The target is an ankyrin repeat domain-containing protein from Actinomycetes.

Target sequence: MQTPDPELEALRQRAEHGDPDAVGELVERAAERGDLAVLRRLADAGSRDAADQLVESAGEQGDLDELRRLAASGNRDAADVLAEIEEETDGG

Starting minibinder sequence: SAKKQLFYYQRLALHDPDVDLEALLKKVKEMLAAAEKYLEENEGSMSKQEKREIKFIIRLSRNVIEDIKEQMKEHAAAKATGEKPKAN

The two are predicted to dock like this:
Amino acid sequence: MQTPDPELEALRQRAEHGDPDAVGELVERAAERGDLAVLRRLADAGSRDAADQLVESAGEQGDLDELRRLAASGNRDAADVLAEIEEETDGG
Amino acid sequence: SAKKQLFYYQRLALHDPDVDLEALLKKVKEMLAAAEKYLEENEGSMSKQEKREIKFIIRLSRNVIEDIKEQMKEHAAAKATGEKPKAN
């Protein structure tokens, strides 16, 4: 039997209708999986949680292209993380 | 975890018109100070990943404090004009 997880489906429905606690839970789950695409989609939809988490997750993965895109669009945290990684790469 | 708490506090500040913003601000300022102290005291023994994690907590704490202060400002303005503060 392949039945969707009712709790996850309920969470997705709440998030679709703008429930910020449900969106926060989806962000948390995407972060645990390292799923930048979901985080980016949620951030583009207006989630501040997702925007902050996307920077952190991109930094954890060393995804410099994502960090550069975020910094170029004005995300100061992304610029800070990018600088930290580049300094660590140059020997600190 | 501190990360989960900070995201929760950010959601409360931005979306709960009844939250006690002064209490929340005090709590997040305490979390920021603790994180800054932890980094200062332990930086020499921290791995790159550990430093990155604590720096993220520090940045997130500062972002949450800014959100709370902006909400406090909006609440004060609404009270002065008789309007209710907006929830996102």
């Amino acid at each position: 039997m392949q039945t969707p997880d009712p709790e996850l489906e309920a969470l997705r429905q709440r998030a679709e209708h703008g429930d910020p606690d449900a969106v926060g839970e989806l962000v948390e789950r995407a972060a645990e999986r390292g799923d930048l695409a979901v985080l980016r989609r949620l951030a583009d939809a207006g989630s501040r949680d997702a925007a902050d988490q996307l920077v952190e997750s991109a930094g954890e993965q060393g995804d410099l292209d994502e960090l550069r895109r975020l910094a170029a669009s004005g995300n100061r945290d992304a610029a800070d993380v990018l600088a930290e990684i580049e300094e660590e790469t140059d020997g600190g | 975890s501190a990360k989960k708490q900070l995201f929760y506090y950010q959601r409360l500040a931005l979306h709960d018109p009844d939250v006690d913003l002064e209490a929340l601000l005090k709590k997040v300022k305490e979390m920021l100070a603790a994180a800054e102290k932890y980094l200062e005291e332990n930086e020499g023994s921290m791995s790159k990943q550990e430093k990155r994690e604590i720096k993220f907590i520090i940045r997130l704490s500062r972002n949450v404090i800014e959100d709370i202060k902006e909400q406090m400002k909006e609440h004060a303005a609404a009270k002065a004009t008789g309007e209710k503060p907006k929830a996102n």

Every structure and every effect on binding described here is predicted by computation, and none has been measured at the bench.

The first trial is K55R+D67S, and the pair is predicted to boost binding greatly. Both substitutions sit on the binder's third helix. Position 55 only grazes the target's Glu84, whether as lysine or as arginine. At position 67, aspartate has a salt bridge to the target's Arg48, and serine trades it for a hydrogen bond. The binder's Glu70 now bridges to Arg48, its Gln10 gains a hydrogen bond to target Asp49, and its Glu66 loses a salt bridge to target Arg76. Perhaps a small, neutral serine lets Arg48 settle against a better-placed acid, though this trial alone cannot separate the substitutions. Both are carried forward into the incumbent, the best design so far.

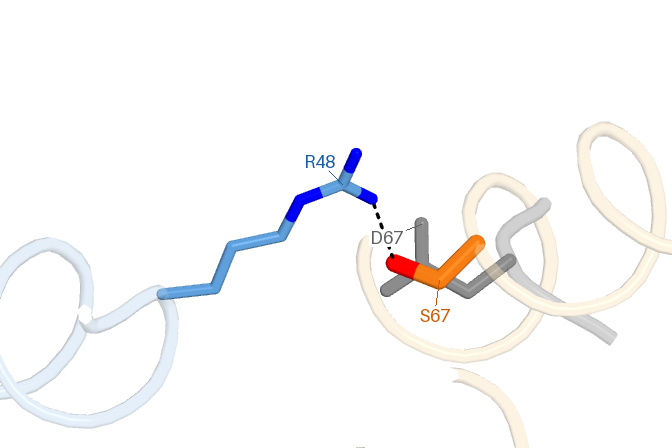
D67S beside the target's Arg48, with the old side chain in gray, the new one in orange and target residues in blue. Here and below, any dashes link polar atoms that lie close in one sampled model; the text follows the consensus of the predictions, so the two can differ.

Next comes K48E, which is predicted to diminish binding sharply. The binder's Lys48, on the third helix, just brushes the target's Glu88, and with glutamate there the binder cannot be placed reliably. So light a contact hardly accounts for so large a loss. Charges do act at a distance, however, and putting an acid near another acid plausibly turns attraction into repulsion. Lys48 stays.

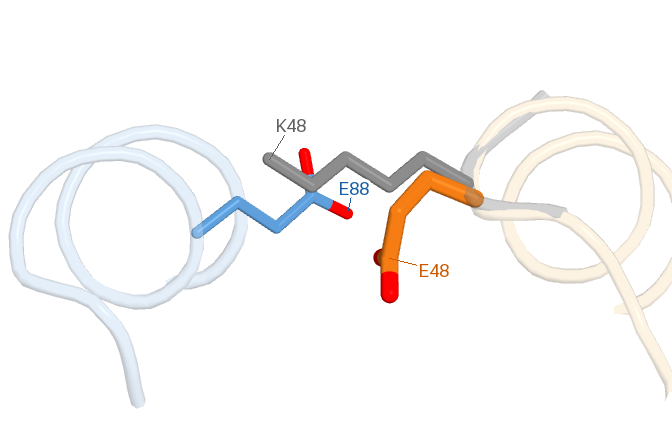
K48E laid onto the incumbent's pose, near the target's Glu88.

With F7V+R11H, on the first helix, the prediction is diminished binding. The binder's Phe7 lies against the target's Asp49, Asp52 and Gln53, whereas the smaller valine reaches only Asp49. The binder's Arg11 forms salt bridges to target Asp21 and Asp49 and rests against Gly24, whereas histidine simply leans on target Pro20. The binder's Gln10 also loses its hydrogen bonds. On the third helix, Arg55 settles against target Glu84 and Glu66 regains target Arg76, but these gains apparently do not compensate. Neither substitution is kept.

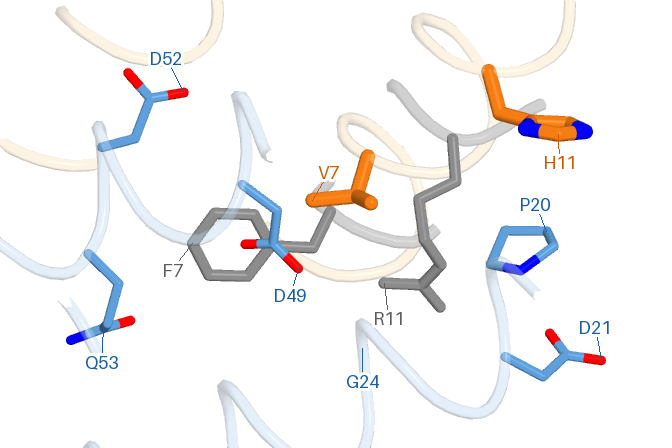
F7V+R11H among the target's Pro20, Asp21, Gly24, Asp49, Asp52 and Gln53.

R55K is predicted to leave binding essentially unchanged. It restores the binder's original lysine, which skims the target's Glu84 just as arginine does. This variant differs from the starting design only by D67S, so we can now attribute the first trial's gain mainly to the serine. The incumbent keeps Arg55.

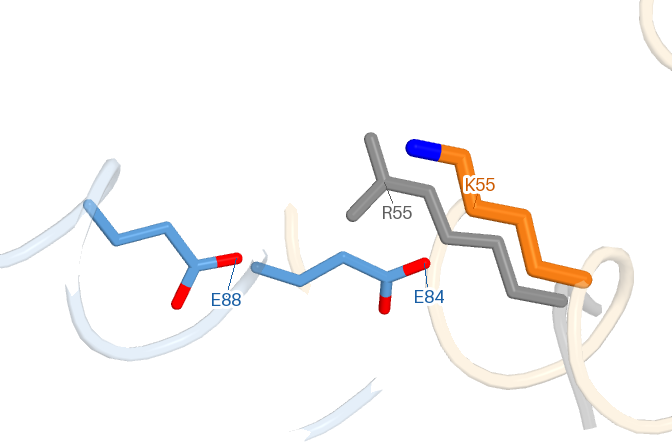
R55K near the target's Glu84 and Glu88.

Now take N63Y, predicted to diminish binding severely. The binder's Asn63, on the third helix, hydrogen-bonds to the target's Asp52 and Asp77. Its compact amide can donate hydrogen bonds to acids close by, while tyrosine carries its hydroxyl at the far end of a bulky ring. The variant yields no trustworthy complex, so a poor fit between those acids is only an inference. Asn63 remains.

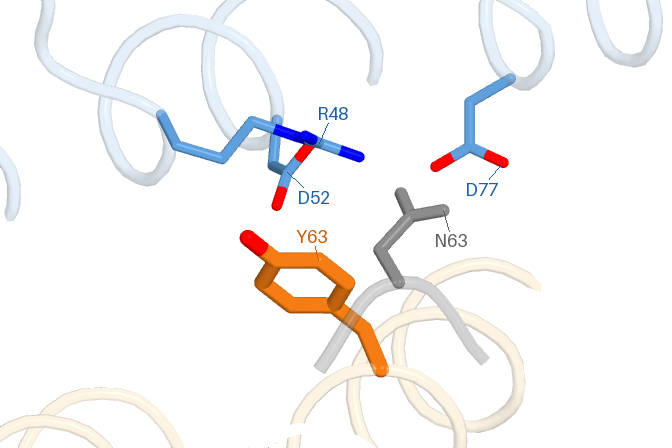
N63Y with the target's Arg48, Asp52 and Asp77.

The pair R11M+R59Y is predicted to diminish binding by a wide margin. In the incumbent, Arg11 pairs with the target's Asp21 and Asp49, while Arg59, on the third helix, lies along target Asp77 and forms a salt bridge to Glu84. Methionine and tyrosine offer bulk without positive charge, and the variant's position on the target is uncertain. Lost charge pairing is a likely cause, but we cannot divide the cost between the substitutions. Both arginines are retained.

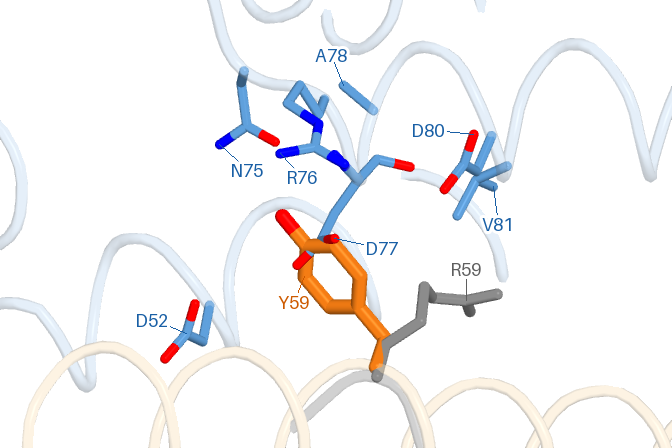
R59Y overlaid on the incumbent's pose, among target residues including Asp52, Arg76, Asp77, Asp80 and Val81.

For K3Y+Q49N, predicted binding is greatly diminished. The binder's Lys3, at the start of the first helix, hydrogen-bonds to the target's Gln53, while its Gln49, on the third helix, has no lasting contact with the target. No dependable arrangement emerges for the variant. That makes the lost lysine the more obvious suspect, although asparagine also favors helices less than glutamine does. The incumbent stands.

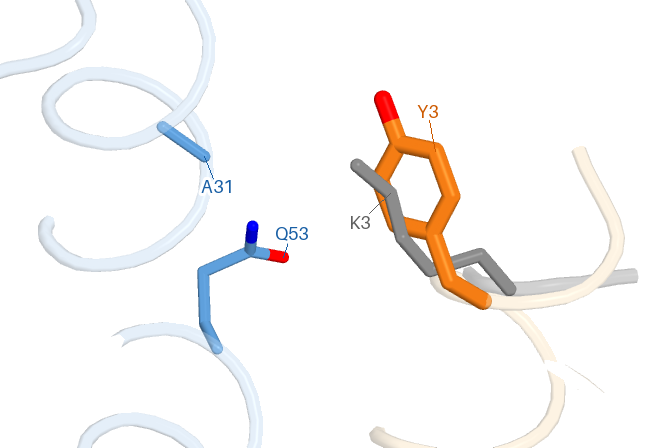
K3Y placed on the incumbent's pose, beside the target's Ala31 and Gln53.

F7R is predicted to diminish binding strongly. The new arginine still lies against the target's Asp49 and hydrogen-bonds to Gln53, but it gives up the ring's packing against Asp52 and Gln53 and forms no salt bridge. Nearby, binder Lys3 loses target Gln53, binder Gln10 loses target Asp52, and binder Arg11 stops resting on target Asp49, although binder Phe56 picks up Asp52. Even on an acidic surface, it seems, an added positive charge can cost more than it brings when it disturbs its neighbors. Phe7 stays.

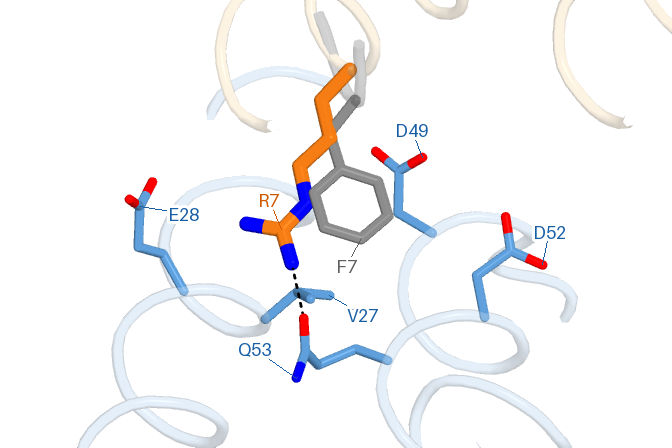
F7R with the target's Val27, Glu28, Asp49, Asp52 and Gln53.

The next trial, R11N+E70Y, is predicted to diminish binding markedly. At binder position 11, asparagine offers a hydrogen bond to the target's Asp49 in place of arginine's salt bridges to Asp21 and Asp49. At position 70, tyrosine finds no stable partner, so the bridge to target Arg48 disappears. The binder's Phe7 also slips off target Gln53. Both helices lose charge pairing, and either loss could matter. The pair is discarded.

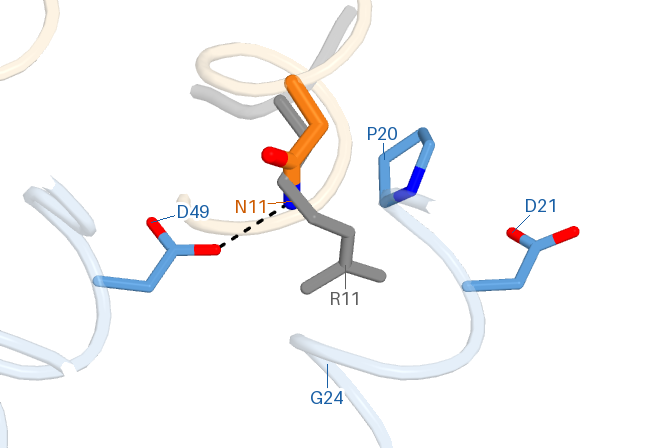
R11N beside the target's Pro20, Asp21, Gly24 and Asp49.

H15I+N63L comes next, and binding is predicted to diminish steeply. The binder's His15, on the first helix, rests against the target's Pro20, and its Asn63 links target Asp52 and Asp77. The variant has no convincing placement. Leucine is close to asparagine in size, but its side chain cannot hydrogen-bond, which suggests that polarity matters at position 63. The isoleucine may contribute too, and neither is carried forward.

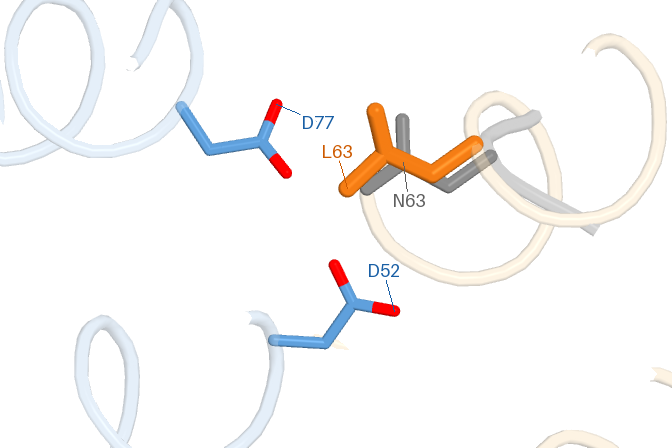
N63L superimposed on the incumbent's pose, with the target's Asp52 and Asp77.

On its own, R11V is predicted to diminish binding heavily. Valine is short, branched and uncharged, so it cannot reproduce the reach of the binder's Arg11 to the target's Asp21 and Asp49. The modelled complex is too uncertain to show new contacts. Still, this trial isolates position 11 and supports the idea that a long, positive side chain matters there. Arg11 remains.

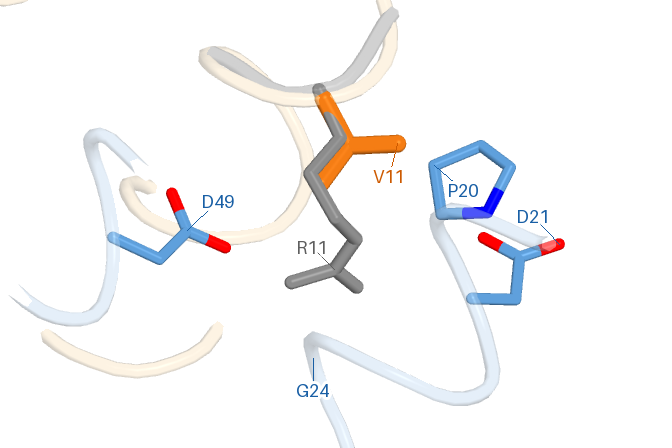
R11V laid onto the incumbent's pose, near the target's Pro20, Asp21, Gly24 and Asp49.

Consider F56Y, which is predicted to diminish binding greatly. The binder's Phe56, on the third helix, lies against the target's Glu56. Tyrosine keeps that contact, adds packing against target Asp52 and hydrogen-bonds to target Gln53. These contacts do not explain the loss. There may be a cost to taking the hydroxyl out of water, but the safer lesson is that extra contacts need not improve a design. Phenylalanine is kept.

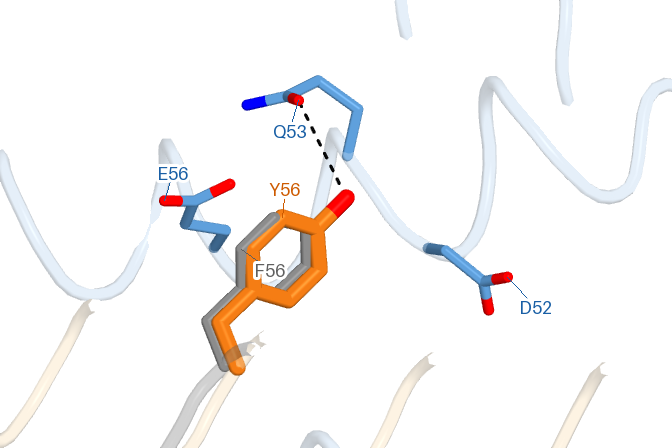
F56Y with the target's Asp52, Gln53 and Glu56.

Together, L14Y+K48E are predicted to diminish binding sharply. The binder's Leu14, on the first helix, rests on the target's Arg48. Tyrosine preserves that packing and adds a hydrogen bond, but the binder's Ser67 loses its own bond to the same arginine. Meanwhile, the new glutamate at binder position 48 sits close to the like charge of target Glu88. Since K48E alone already carries a large predicted penalty, we learn little about the tyrosine. The incumbent is unchanged.

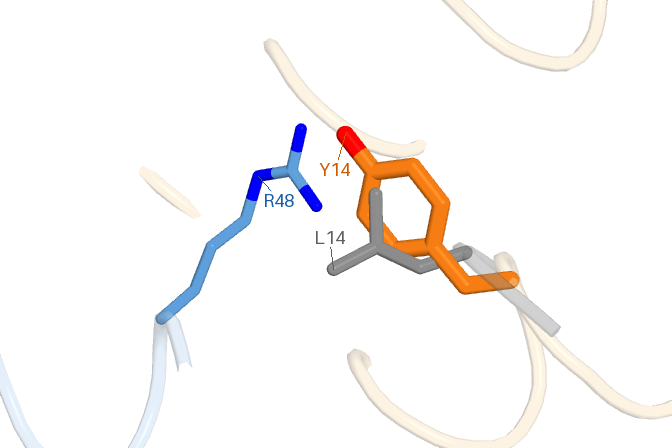
L14Y against the target's Arg48.

With K48H, binding is predicted to diminish substantially. The incumbent's Lys48 only glances off the target's Glu88, yet the histidine variant cannot be positioned with any certainty. Histidine is shorter and mostly uncharged at neutral pH, so repulsion between acids cannot explain both substitutions tried here. What they share is the loss of a flexible positive side chain, which may matter more than its faint contact suggests. The lysine stays.

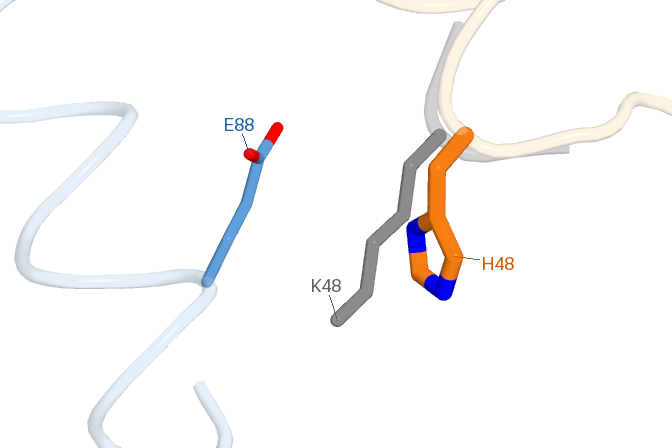
K48H overlaid on the incumbent's pose, beside the target's Glu88.

The combination F7R+R55K is predicted to diminish binding severely. The binder's Arg7 again lies on the target's Asp49 and hydrogen-bonds to Gln53, in place of phenylalanine's broader packing. Binder Lys3 again loses Gln53 and binder Gln10 loses target Asp52, while binder Arg11 comes away from target Gly24. Position 55 still only grazes target Glu84. Having seen each substitution alone, we can reasonably assign the loss to F7R. Neither is adopted.

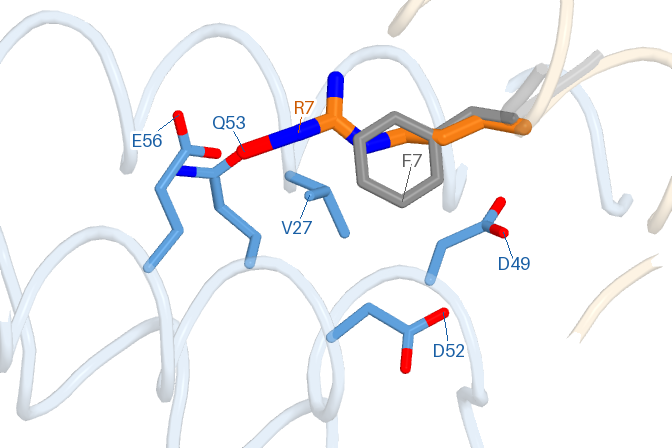
F7R among the target's Val27, Asp49, Asp52, Gln53 and Glu56.

F7D is predicted to diminish binding by a large amount. Where the binder's ring spans the target's Asp49, Asp52 and Gln53, aspartate touches only Asp49 and brings negative charges together. The binder's Gln10 also loses its hydrogen bond to Asp52. With both charges faring badly at position 7, the likely preference is for an uncharged side chain that leaves the surrounding polar contacts intact. Phe7 is retained.

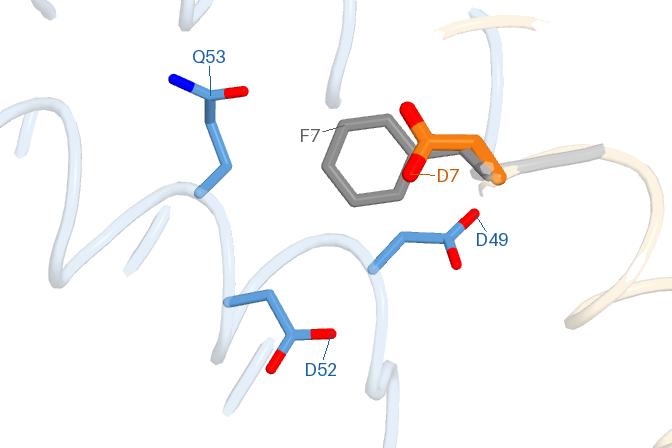
F7D beside the target's Asp49, Asp52 and Gln53.

Then comes Q10R, which is predicted to boost binding. The binder's Gln10, on the first helix, hydrogen-bonds to the target's Asp49 and Asp52. Arginine turns those into salt bridges, lies along target Arg48 and hydrogen-bonds to its backbone. Some packing is lost, as binder Phe7 leaves target Asp52 and Gln53 and binder Arg11 no longer rests on Asp49, though it keeps that salt bridge. Position 10 seems to aim arginine's broad, charged tip at these acids in a way that position 7 does not. This variant becomes the incumbent.

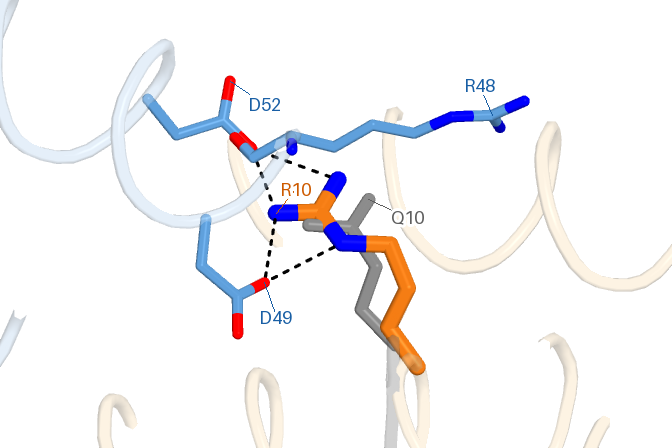
Q10R with the target's Arg48, Asp49 and Asp52.

Against that incumbent, R10V is predicted to diminish binding strongly. Valine scarcely reaches the target's Asp49, and the arginine's salt bridges and its hold on target Arg48 are gone. A short, nonpolar side chain appears to have little to offer this charged patch, so the binder keeps Arg10.

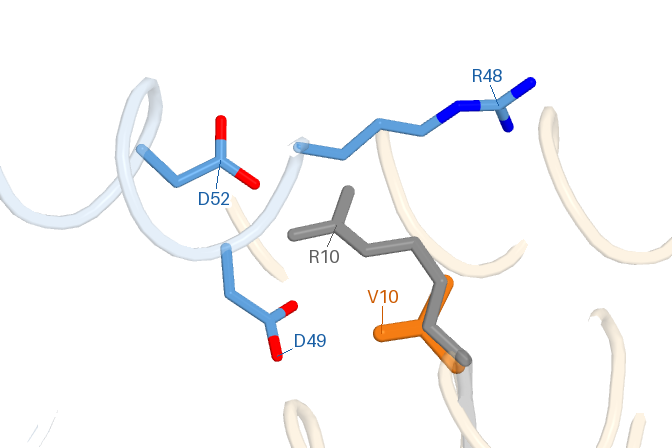
R10V near the target's Arg48, Asp49 and Asp52.

For R10Y, the prediction is greatly diminished binding. The binder's Arg10 engages the target's Arg48, Asp49 and Asp52, whereas the tyrosine variant finds no reliable position. Tyrosine has length and can donate a hydrogen bond, but it is rigid and neutral, which suggests that reach alone is not enough. Arg10 stays.

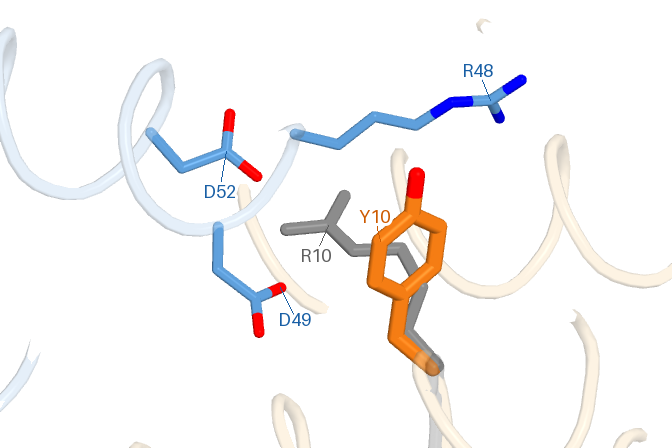
R10Y placed on the incumbent's pose, with the target's Arg48, Asp49 and Asp52.

The best design overall therefore carries Q10R+K55R+D67S. It is predicted to bind far better than the starting design, and its interface is modelled with confidence.

Final minibinder sequence: SAKKQLFYYRRLALHDPDVDLEALLKKVKEMLAAAEKYLEENEGSMSKQEKREIRFIIRLSRNVIESIKEQMKEHAAAKATGEKPKAN

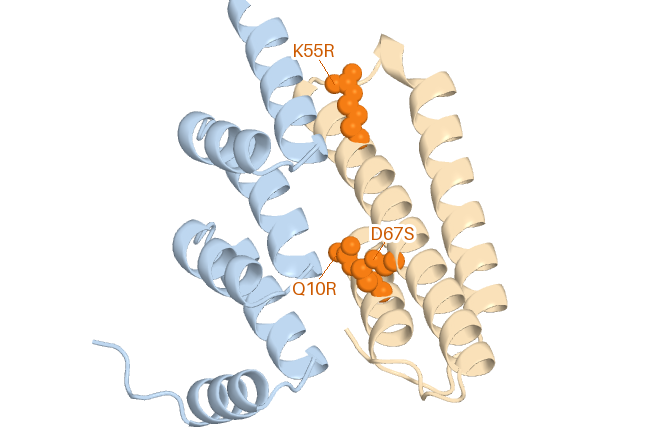
The whole final complex, with the target in pale blue, the binder in pale orange and the side chains that differ from the start as orange spheres.

So what does this target want from a binder? The predictions favor well-placed positive side chains against its largely acidic surface. On the binder's first helix, that means Arg10 facing target Asp49 and Asp52, and Arg11 facing target Asp21 and Asp49. On the third helix, it means lysine at position 48 near target Glu88, while position 55 takes lysine or arginine about equally. The binder's Lys3 and Arg59 engage target Gln53 and Glu84, respectively, but change only alongside other substitutions. Salt bridges from binder Lys4, Arg52 and Glu66 to target Glu28, Glu88 and Arg76 appear in the final model, and those positions are untested.

Between the charges, the predictions favor phenylalanine at binder positions 7 and 56, and a compact hydrogen-bond donor, asparagine, at 63. Around the target's Arg48, they favor a small, neutral serine at binder position 67, with Glu70 supplying the salt bridge and Leu14 the packing. They argue against replacing the arginines at 10 and 11 with neutral residues, removing the positive charge at 48, putting either charge at 7, and introducing tyrosine at 56 or 63.